# Minibinder variants against the molybdopterin synthase sulfur carrier subunit

The target is the molybdopterin synthase sulfur carrier subunit from Verrucomicrobiota.

Target sequence: MHILYFAHARLAVGASEDSLFSAEPLTQDEFWHLLTCRHPALLSLQTSCRLSKNCHFLQTGQMIDPDDEVAILPPVSGG

Starting binder sequence: GLSPADERARNKQQLKDAIKDRKKINKILAAMAKTVTSFSGPDRSMFYDEVKYSGQLAQRIKDLKKALA

Predicted structure:
């Protein structure tokens, strides 16, 4: 799967893009676990970020497929 | 501190990054805008928060271009 980092998530990782291989669909918890193991700096952001898959907000219970484009969307400060 | 030449180089790199980031977030926002009327309240709020981020990048791009002029 292809990963896009924005705003504070991009700063925390030090990159705007990433790739994560999975043979099977992931739950959102499994996705965050793998991502934070690779990038521990994202642990502090995990609870505040929304995820999108293929330009649609991920809803509770939706899986992330191996071919998905996942965006990490932290909240913008000032609100 | 940074010399004038180093400051200019930093500003050029920051401009490139801001333009690239805005293109990426605007692609996502354009797709979401097609269905924003179907969003839940929290999703709609998050969408407009990201629109605000895109506007902040636009202002930053303007400021960096002015500094490099």
């Amino acid at each position: 799967m292809h990963i896009l980092y924005f705003a504070h998530a991009r700063l925390a990782v030090g990159a705007s893009e990433d790739s994560l291989f999975s043979a099977e669909p992931l739950t959102q918890d499994e996705f965050w676990h793998l991502l934070t193991c690779r990038h521990p700096a994202l642990l502090s952001l995990q609870t505040s970020c929304r995820l999108s898959k293929n330009c649609h907000f991920l809803q509770t219970g939706q899986m992330i497929d191996p071919d998905d484009e996942v965006a990490i969307l932290p909240p913008v400060s000032g609100g | 501190g940074l010399s004038p030449a180093d400051e200019r180089a930093r500003n050029k790199q920051q401009l490139k990054d801001a333009i690239k980031d805005r293109k990426k977030i605007n692609k996502i926002l354009a797709a979401m805008a097609k269905t924003v009327t179907s969003f839940s309240g929290p999703d709609r709020s998050m969408f407009y928060d990201e629109v605000k981020y895109s506007g902040q990048l636009a202002q930053r791009i303007k400021d960096l271009k002015k500094a490099l002029a």

All structures and binding effects here come from computation, not measurement.

## Variant 1

Do the mutations I25→A and M32→L make the starting design bind the target better?

Result: No, it is predicted to bind far worse. At the start, binder I25 rests against target F6, and binder M32 against target C55 and F57. Alanine removes much of a hydrophobic side chain from helix 1 and leucine reshapes another, which may loosen the fit. The variant cannot be placed reliably on the target, so neither mutation can be singled out. The start remains the running best.

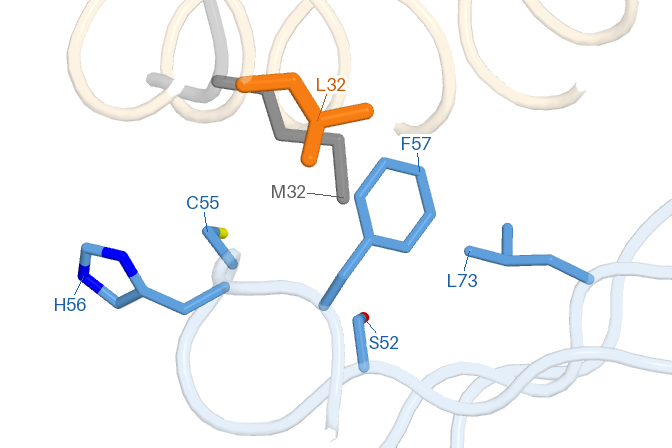
M32→L is shown with the old side chain in gray, the new one in orange, and target residues including C55, H56 and F57 in blue. Dashes in these pictures mark polar contacts in a single prediction; the description keeps to bonds found in a majority of the models.

## Variant 2

Is the variant with M46→I and Y53→L a stronger binder than the running best?

Result: No, it is computed to be much weaker. On helix 2, binder M46 lies against target R50, F57 and L73. Binder Y53 touches target F6, A7 and V76 and hydrogen-bonds to the A7 backbone. Isoleucine is less flexible than methionine, and leucine has neither ring nor hydroxyl. Either could matter, but no dependable bound structure emerges to show which.

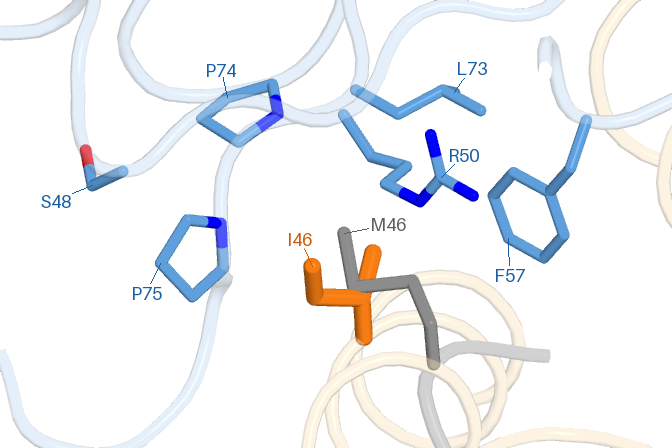
M46→I is shown near target R50, F57 and L73.

## Variant 3

How would you characterise the effect of I28→V with Y53→A on binding?

Result: Strongly unfavourable, as predicted binding suffers greatly. Binder I28 sits against target F6 and C55, and valine shortens it by a carbon. Alanine strips binder position 53 of the ring and hydroxyl that meet target A7. Lost packing on both helices is a plausible cause, though the variant's position on the target is uncertain.

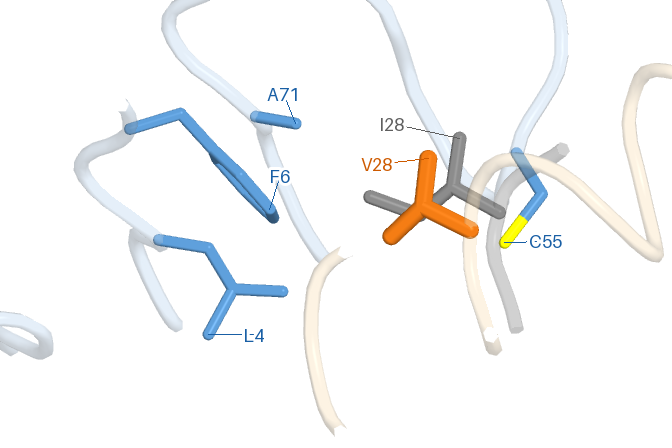
I28→V is shown beside target L4, F6, C55 and A71.

## Variant 4

Does the variant with K24→R and Y53→M bind more tightly or more loosely than the running best?

Result: Far more loosely, according to the prediction. Binder K24 lies along target F6, hydrogen-bonds to target S16 and forms a salt bridge with target E17. Arginine keeps the charge but has a broader tip, while methionine cannot reproduce the hydrogen bond of binder Y53. Without a trustworthy model of the complex, their effects cannot be separated.

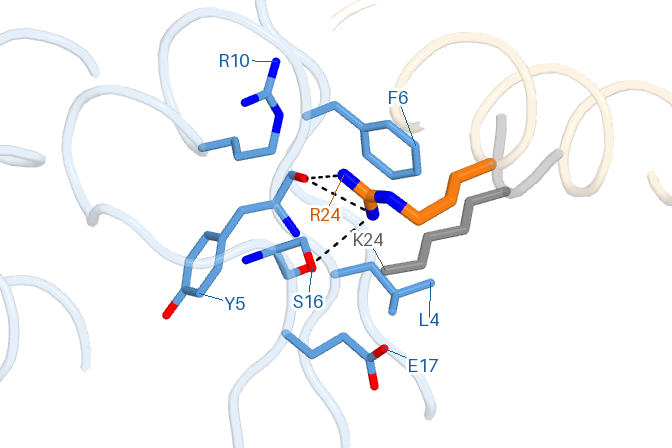
K24→R is shown with target F6, S16 and E17.

## Variant 5

Would I25→V with D43→T hurt the binder's grip on the target?

Result: Yes, it is expected to weaken binding severely. Binder D43 forms a salt bridge with target R50, touches target F57 and hydrogen-bonds to target Q59. Threonine gives up that charge, and valine trims the binder side chain that meets target F6. Both losses may contribute, but the variant settles into no reliable arrangement that could confirm this.

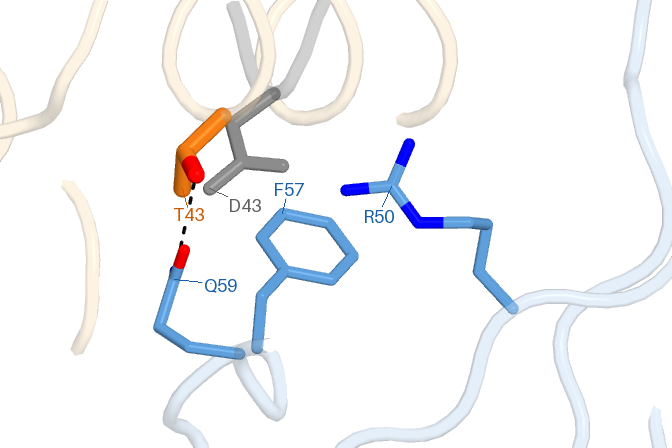
D43→T is shown with target R50, F57 and Q59.

## Variant 6

Are D21→E and Y53→M likely to hurt the interaction with the target?

Result: Yes, they are predicted to hurt it badly. Binder D21 pairs with target R10, and glutamate offers the same charge on a longer arm. Methionine again removes the tyrosine beside target A7. The new contacts cannot be read with confidence. Every variant so far that replaces binder Y53 fares far worse, which suggests the tyrosine matters, although it is never changed alone.

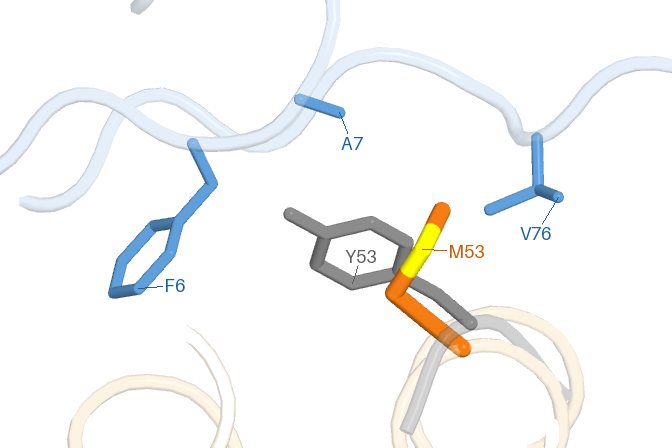
Y53→M, laid onto the earlier design's pose, is shown with target F6, A7 and V76.

## Variant 7

Does E50→Y make the binder bind the target better?

Result: Yes, predicted binding rises sharply. Binder E50 touches only target L73, placing a charged group by a hydrophobic side chain. Tyrosine keeps that contact, reaches target V76 and hydrogen-bonds to the backbone of target P74. A ring tipped with a hydroxyl seems well suited to this mix of nonpolar side chains and available backbone. Elsewhere, binder D43 loses its hydrogen bond to target Q59. E50→Y is carried forward in the new running best.

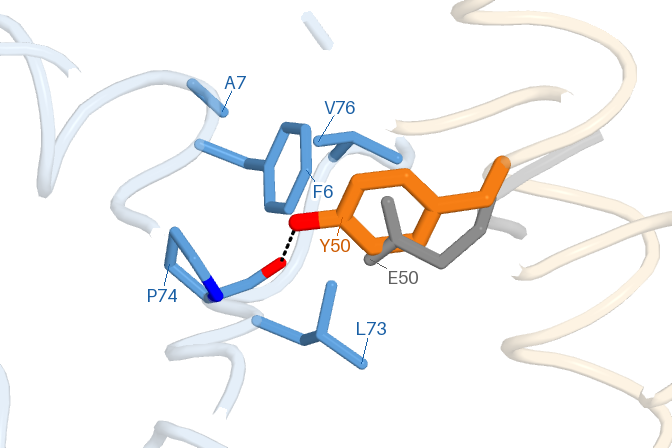
E50→Y is shown beside target L73, P74 and V76.

## Variant 8

Is the variant with K24→E and F47→N a stronger binder than the running best?

Result: No, it is modelled as far weaker. Binder K24 lies against target F6 and pairs with target E17, so reversing its charge probably turns attraction into repulsion. Binder F47 has no lasting target contact, but losing its ring could disturb the binder's own packing. The variant has no convincing placement, leaving both explanations open.

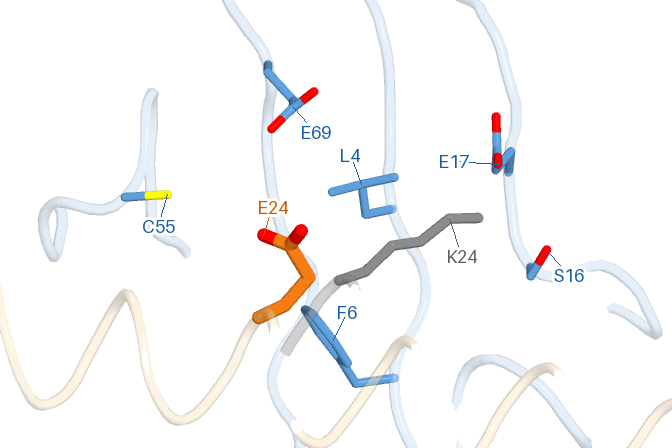
K24→E is shown near target F6, S16, E17 and E69.

## Variant 9

What is the effect of D43→V on binding to the target?

Result: Unfavourable, as computed binding suffers. Valine still touches target F57, as binder D43 does, but the salt bridge to target R50 disappears. Because this mutation comes alone, it suggests that hydrophobic contact here is no substitute for a negative charge. The running best keeps D43.

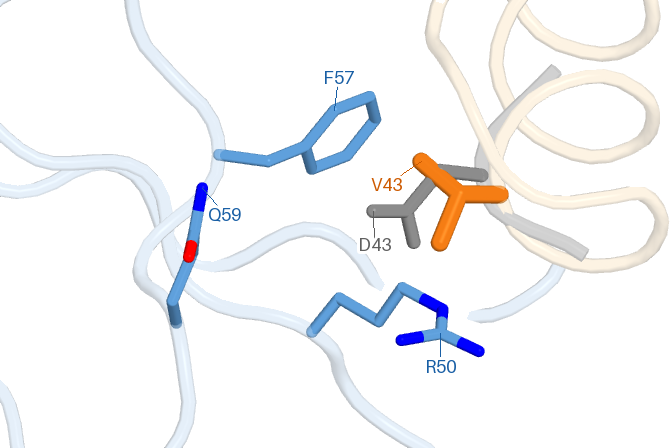
D43→V is shown with target R50, F57 and Q59.

## Variant 10

Does the variant with D17→F and I28→V hold the target more tightly or more loosely than the running best?

Result: More loosely, in the prediction. Binder D17 forms a salt bridge with target R10, which phenylalanine only grazes. Binder V28 still reaches target C55 but loses target F6. Elsewhere, binder A31 gains contact with target C55, and binder Y53 loses its hydrogen bond to target A7. Any of these losses could contribute.

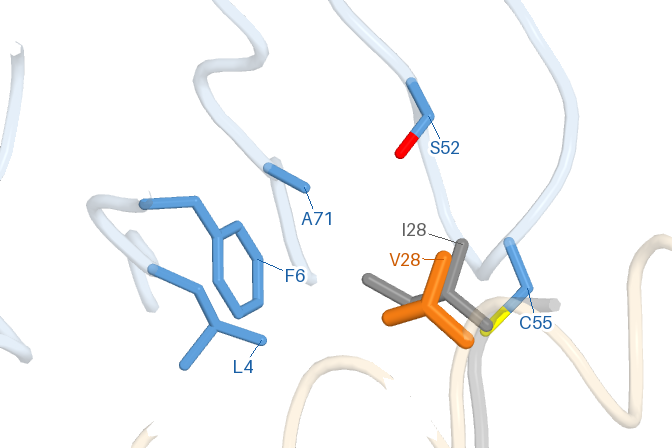
I28→V is shown among target L4, F6, C55 and A71.

## Variant 11

Would K20→D with T35→E weaken the binder's grip?

Result: No, it is expected to improve it. Binder T35 makes no consistent target contact, whereas the longer glutamate hydrogen-bonds to target H56. Binder position 20 has no steady partner before or after, although an acid may suit the neighbourhood of target R10 better than lysine does. The credit cannot be divided, and both mutations join the running best.

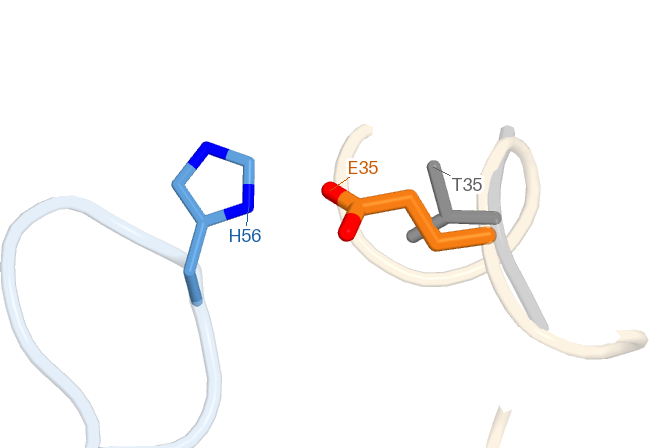
T35→E is shown with target H56.

## Variant 12

Is the combination of D20→G and M32→V likely to harm the interaction?

Result: Yes, the predicted harm is large. Binder position 20 still has no stable target contact, and binder V32 touches target F57 as methionine does. Binder K24 loses contact with target L4, and binder M46 with target F57, while binder D17 gains a salt bridge to target R10. These shifts hardly explain so large a drop. Glycine and valine both favor helices less than the residues they replace, so helix 1 may be destabilised.

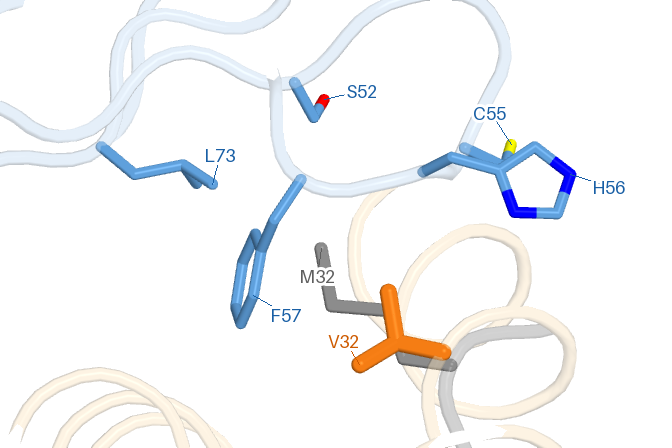
M32→V is shown near target C55, H56 and F57.

## Variant 13

Do D21→S and K27→R make the binder bind better?

Result: Yes, computed binding goes up. Binder position 21 trades its salt bridge with target R10 for a hydrogen bond, while binder D17 gains a salt bridge to that arginine. Binder K27 rests on target C55, whereas R27 pairs with target E69. The likely benefit is a new charge pairing while target R10 stays engaged, though neither mutation is tested alone. Both are carried forward.

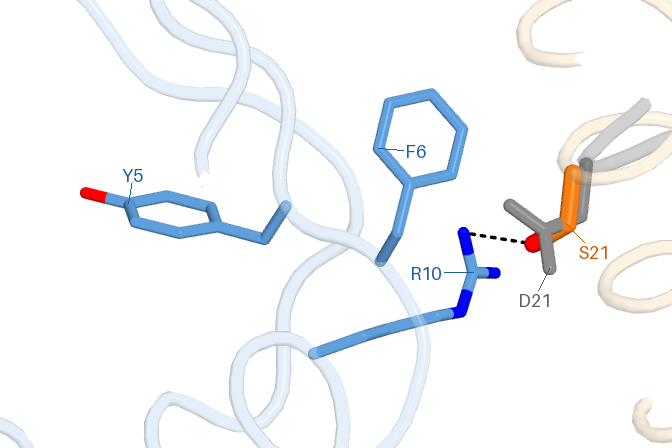
D21→S is shown with target Y5, F6 and R10.

## Variant 14

Is the variant with E35→D and Y50→N a stronger binder than the running best?

Result: No, it is predicted to be weaker. Binder D35 preserves the hydrogen bond to target H56. Binder N50, however, only brushes target L73, P74 and V76, where tyrosine packs and bonds to the backbone. That loss is the likelier cause, and added contacts elsewhere, such as binder M46 with target L73, apparently do not compensate.

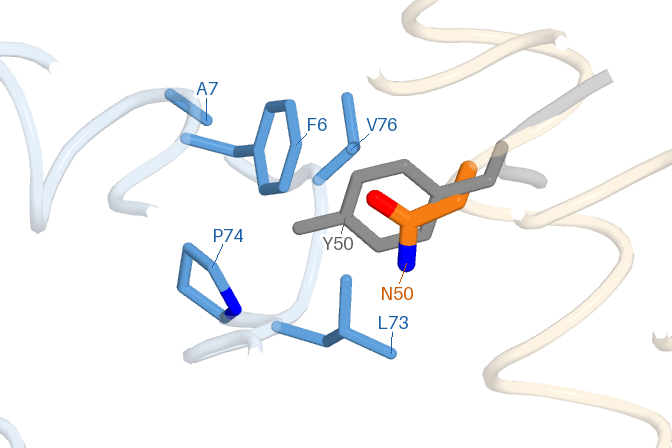
Y50→N is shown beside target L73, P74 and V76.

## Variant 15

How would you describe the effect of M32→L with K52→A on binding?

Result: Neutral, with predicted binding essentially unaltered. Binder M32 touches target C55 and F57, while leucine touches target H56 and F57. Binder position 52 has no regular target contact in either form, and binder M46 loses contact with target R50. Leucine appears to be an adequate hydrophobic substitute, hinting that I25→A is the costlier mutation in variant 1, though the backgrounds differ. Neither mutation is kept.

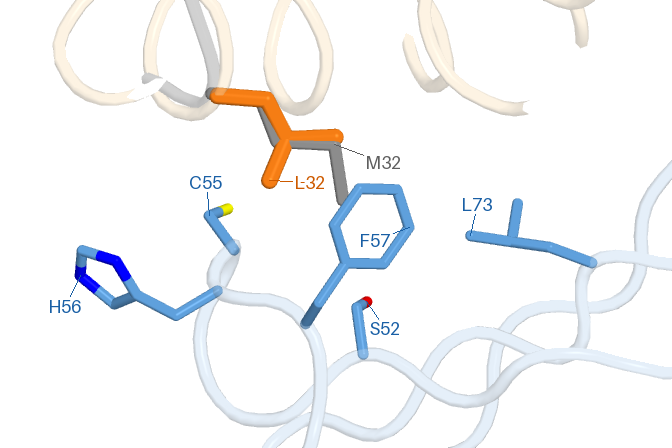
M32→L is shown near target C55, H56 and F57.

## Variant 16

Does the D17→E variant bind more tightly or more loosely than the running best?

Result: Neither, as it is modelled to bind about as well. The binder's new glutamate retains the salt bridge to target R10, though not the aspartate's packing against it. Charge seems to matter more than length here, perhaps because arginine is flexible enough to adjust. The running best keeps D17.

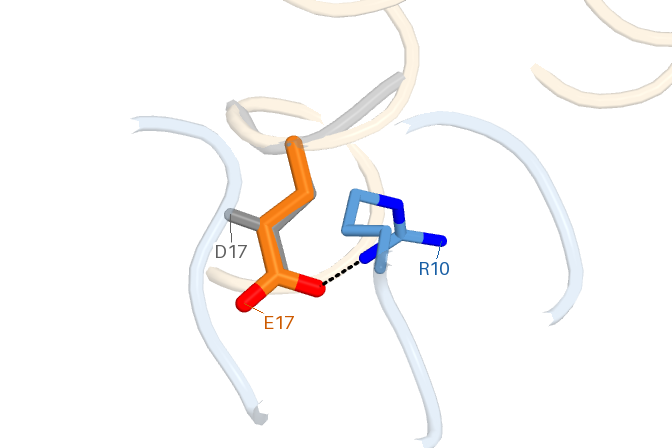
Binder mutation D17→E is shown with target R10.

## Variant 17

Would R44→K with Y50→N hurt the binder's grip on the target?

Result: Yes, it is expected to weaken binding. Neither arginine nor lysine at binder position 44 engages the target steadily. Asparagine again gives up the tyrosine's hold on target L73, P74 and V76, even as binder M46 picks up target L73 and P74. A similar decline with a different companion mutation strengthens the inference that Y50→N is responsible.

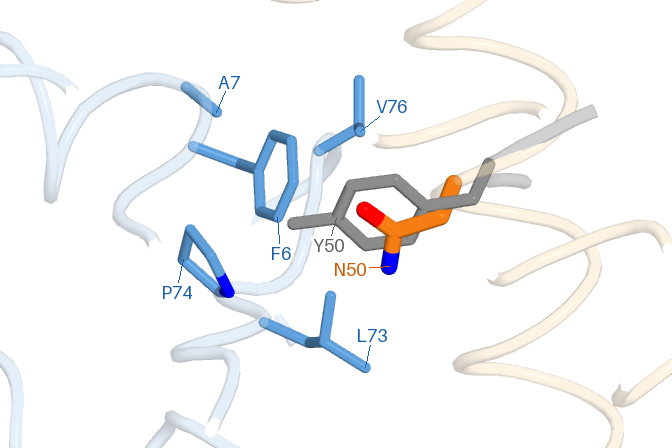
Y50→N is shown with target F6, A7, L73, P74 and V76.

## Variant 18

Is I25→L likely to hurt the interaction with the target?

Result: No, the predicted interaction stays about the same. Leucine rests against target F6 just as binder I25 does. The two are equal in size and differ in branching, so hydrophobic bulk may count for more than exact shape. This fits the poor showing of the variants with alanine or valine here, although each carries another mutation. I25 is retained.

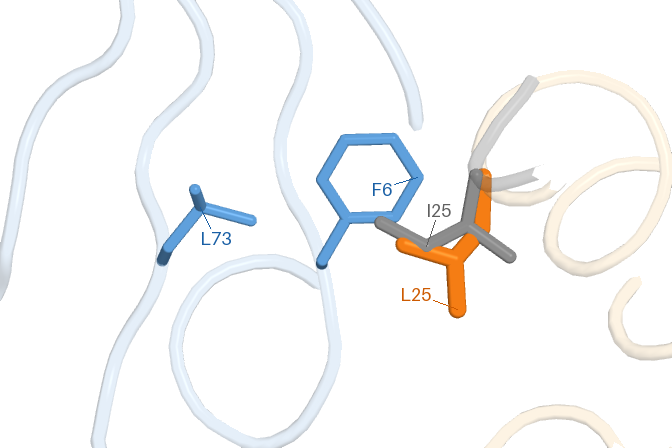
I25→L is shown with target F6 and L73.

## Variant 19

Do D20→M and F39→I make the binder bind the target better?

Result: No, it is computed to bind worse. In the current running best, binder D20 forms a salt bridge with target R10 and a hydrogen bond to target S16, and methionine keeps neither. In the binder's loop, I39 still meets target F57, but without the aromatic ring of F39. The lost polar contacts are the more visible explanation, though the ring may also count. Neither mutation is kept.

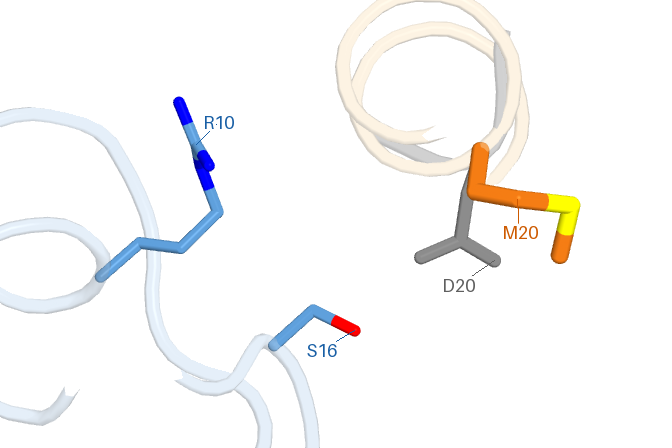
D20→M is shown with target R10 and S16.

## The overall best and what the target wants

The best design is variant 13, which carries K20→D, D21→S, K27→R, T35→E and E50→Y. It is predicted to bind far better than the start, and its interface is modelled with confidence.

Final binder sequence: GLSPADERARNKQQLKDAIDSRKKINRILAAMAKEVTSFSGPDRSMFYDYVKYSGQLAQRIKDLKKALA

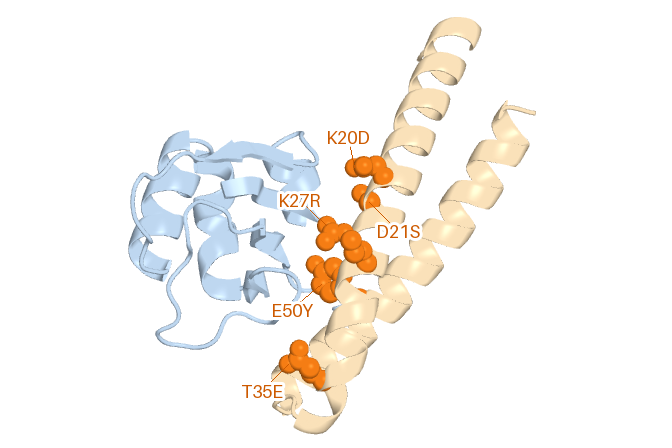
The whole final complex is shown with the target in pale blue, the binder in pale orange, and side chains that differ from the start as orange spheres.

The predictions favor tyrosines at binder positions 50 and 53, where they cover target L73, V76 and A7 and hydrogen-bond to the backbone of target P74 and A7. The evidence is most direct for binder Y50, whose large benefit comes from a single mutation. They also favor substantial hydrophobic side chains at binder positions 25, 28, 32, 39 and 46, over the surface formed by target F6, C55 and F57. Leucine appears acceptable at 25 and 32.

Around this centre, the predictions favor complementary polar groups. Acids at binder positions 17 and 20 and a serine at 21 meet target R10, and binder D43 meets target R50. Binder K24 and R27 pair with target E17 and E69, respectively, while an acid at binder position 35 reaches target H56.

The changes to avoid are replacing either tyrosine, shrinking the hydrophobic side chains to valine or alanine, removing the acid at binder position 17, 20 or 43, reversing the charge at 24, and putting glycine in helix 1. Apart from the loss of binder D43, these warnings rest mostly on paired mutations, so each mutation's share of the predicted loss remains an inference.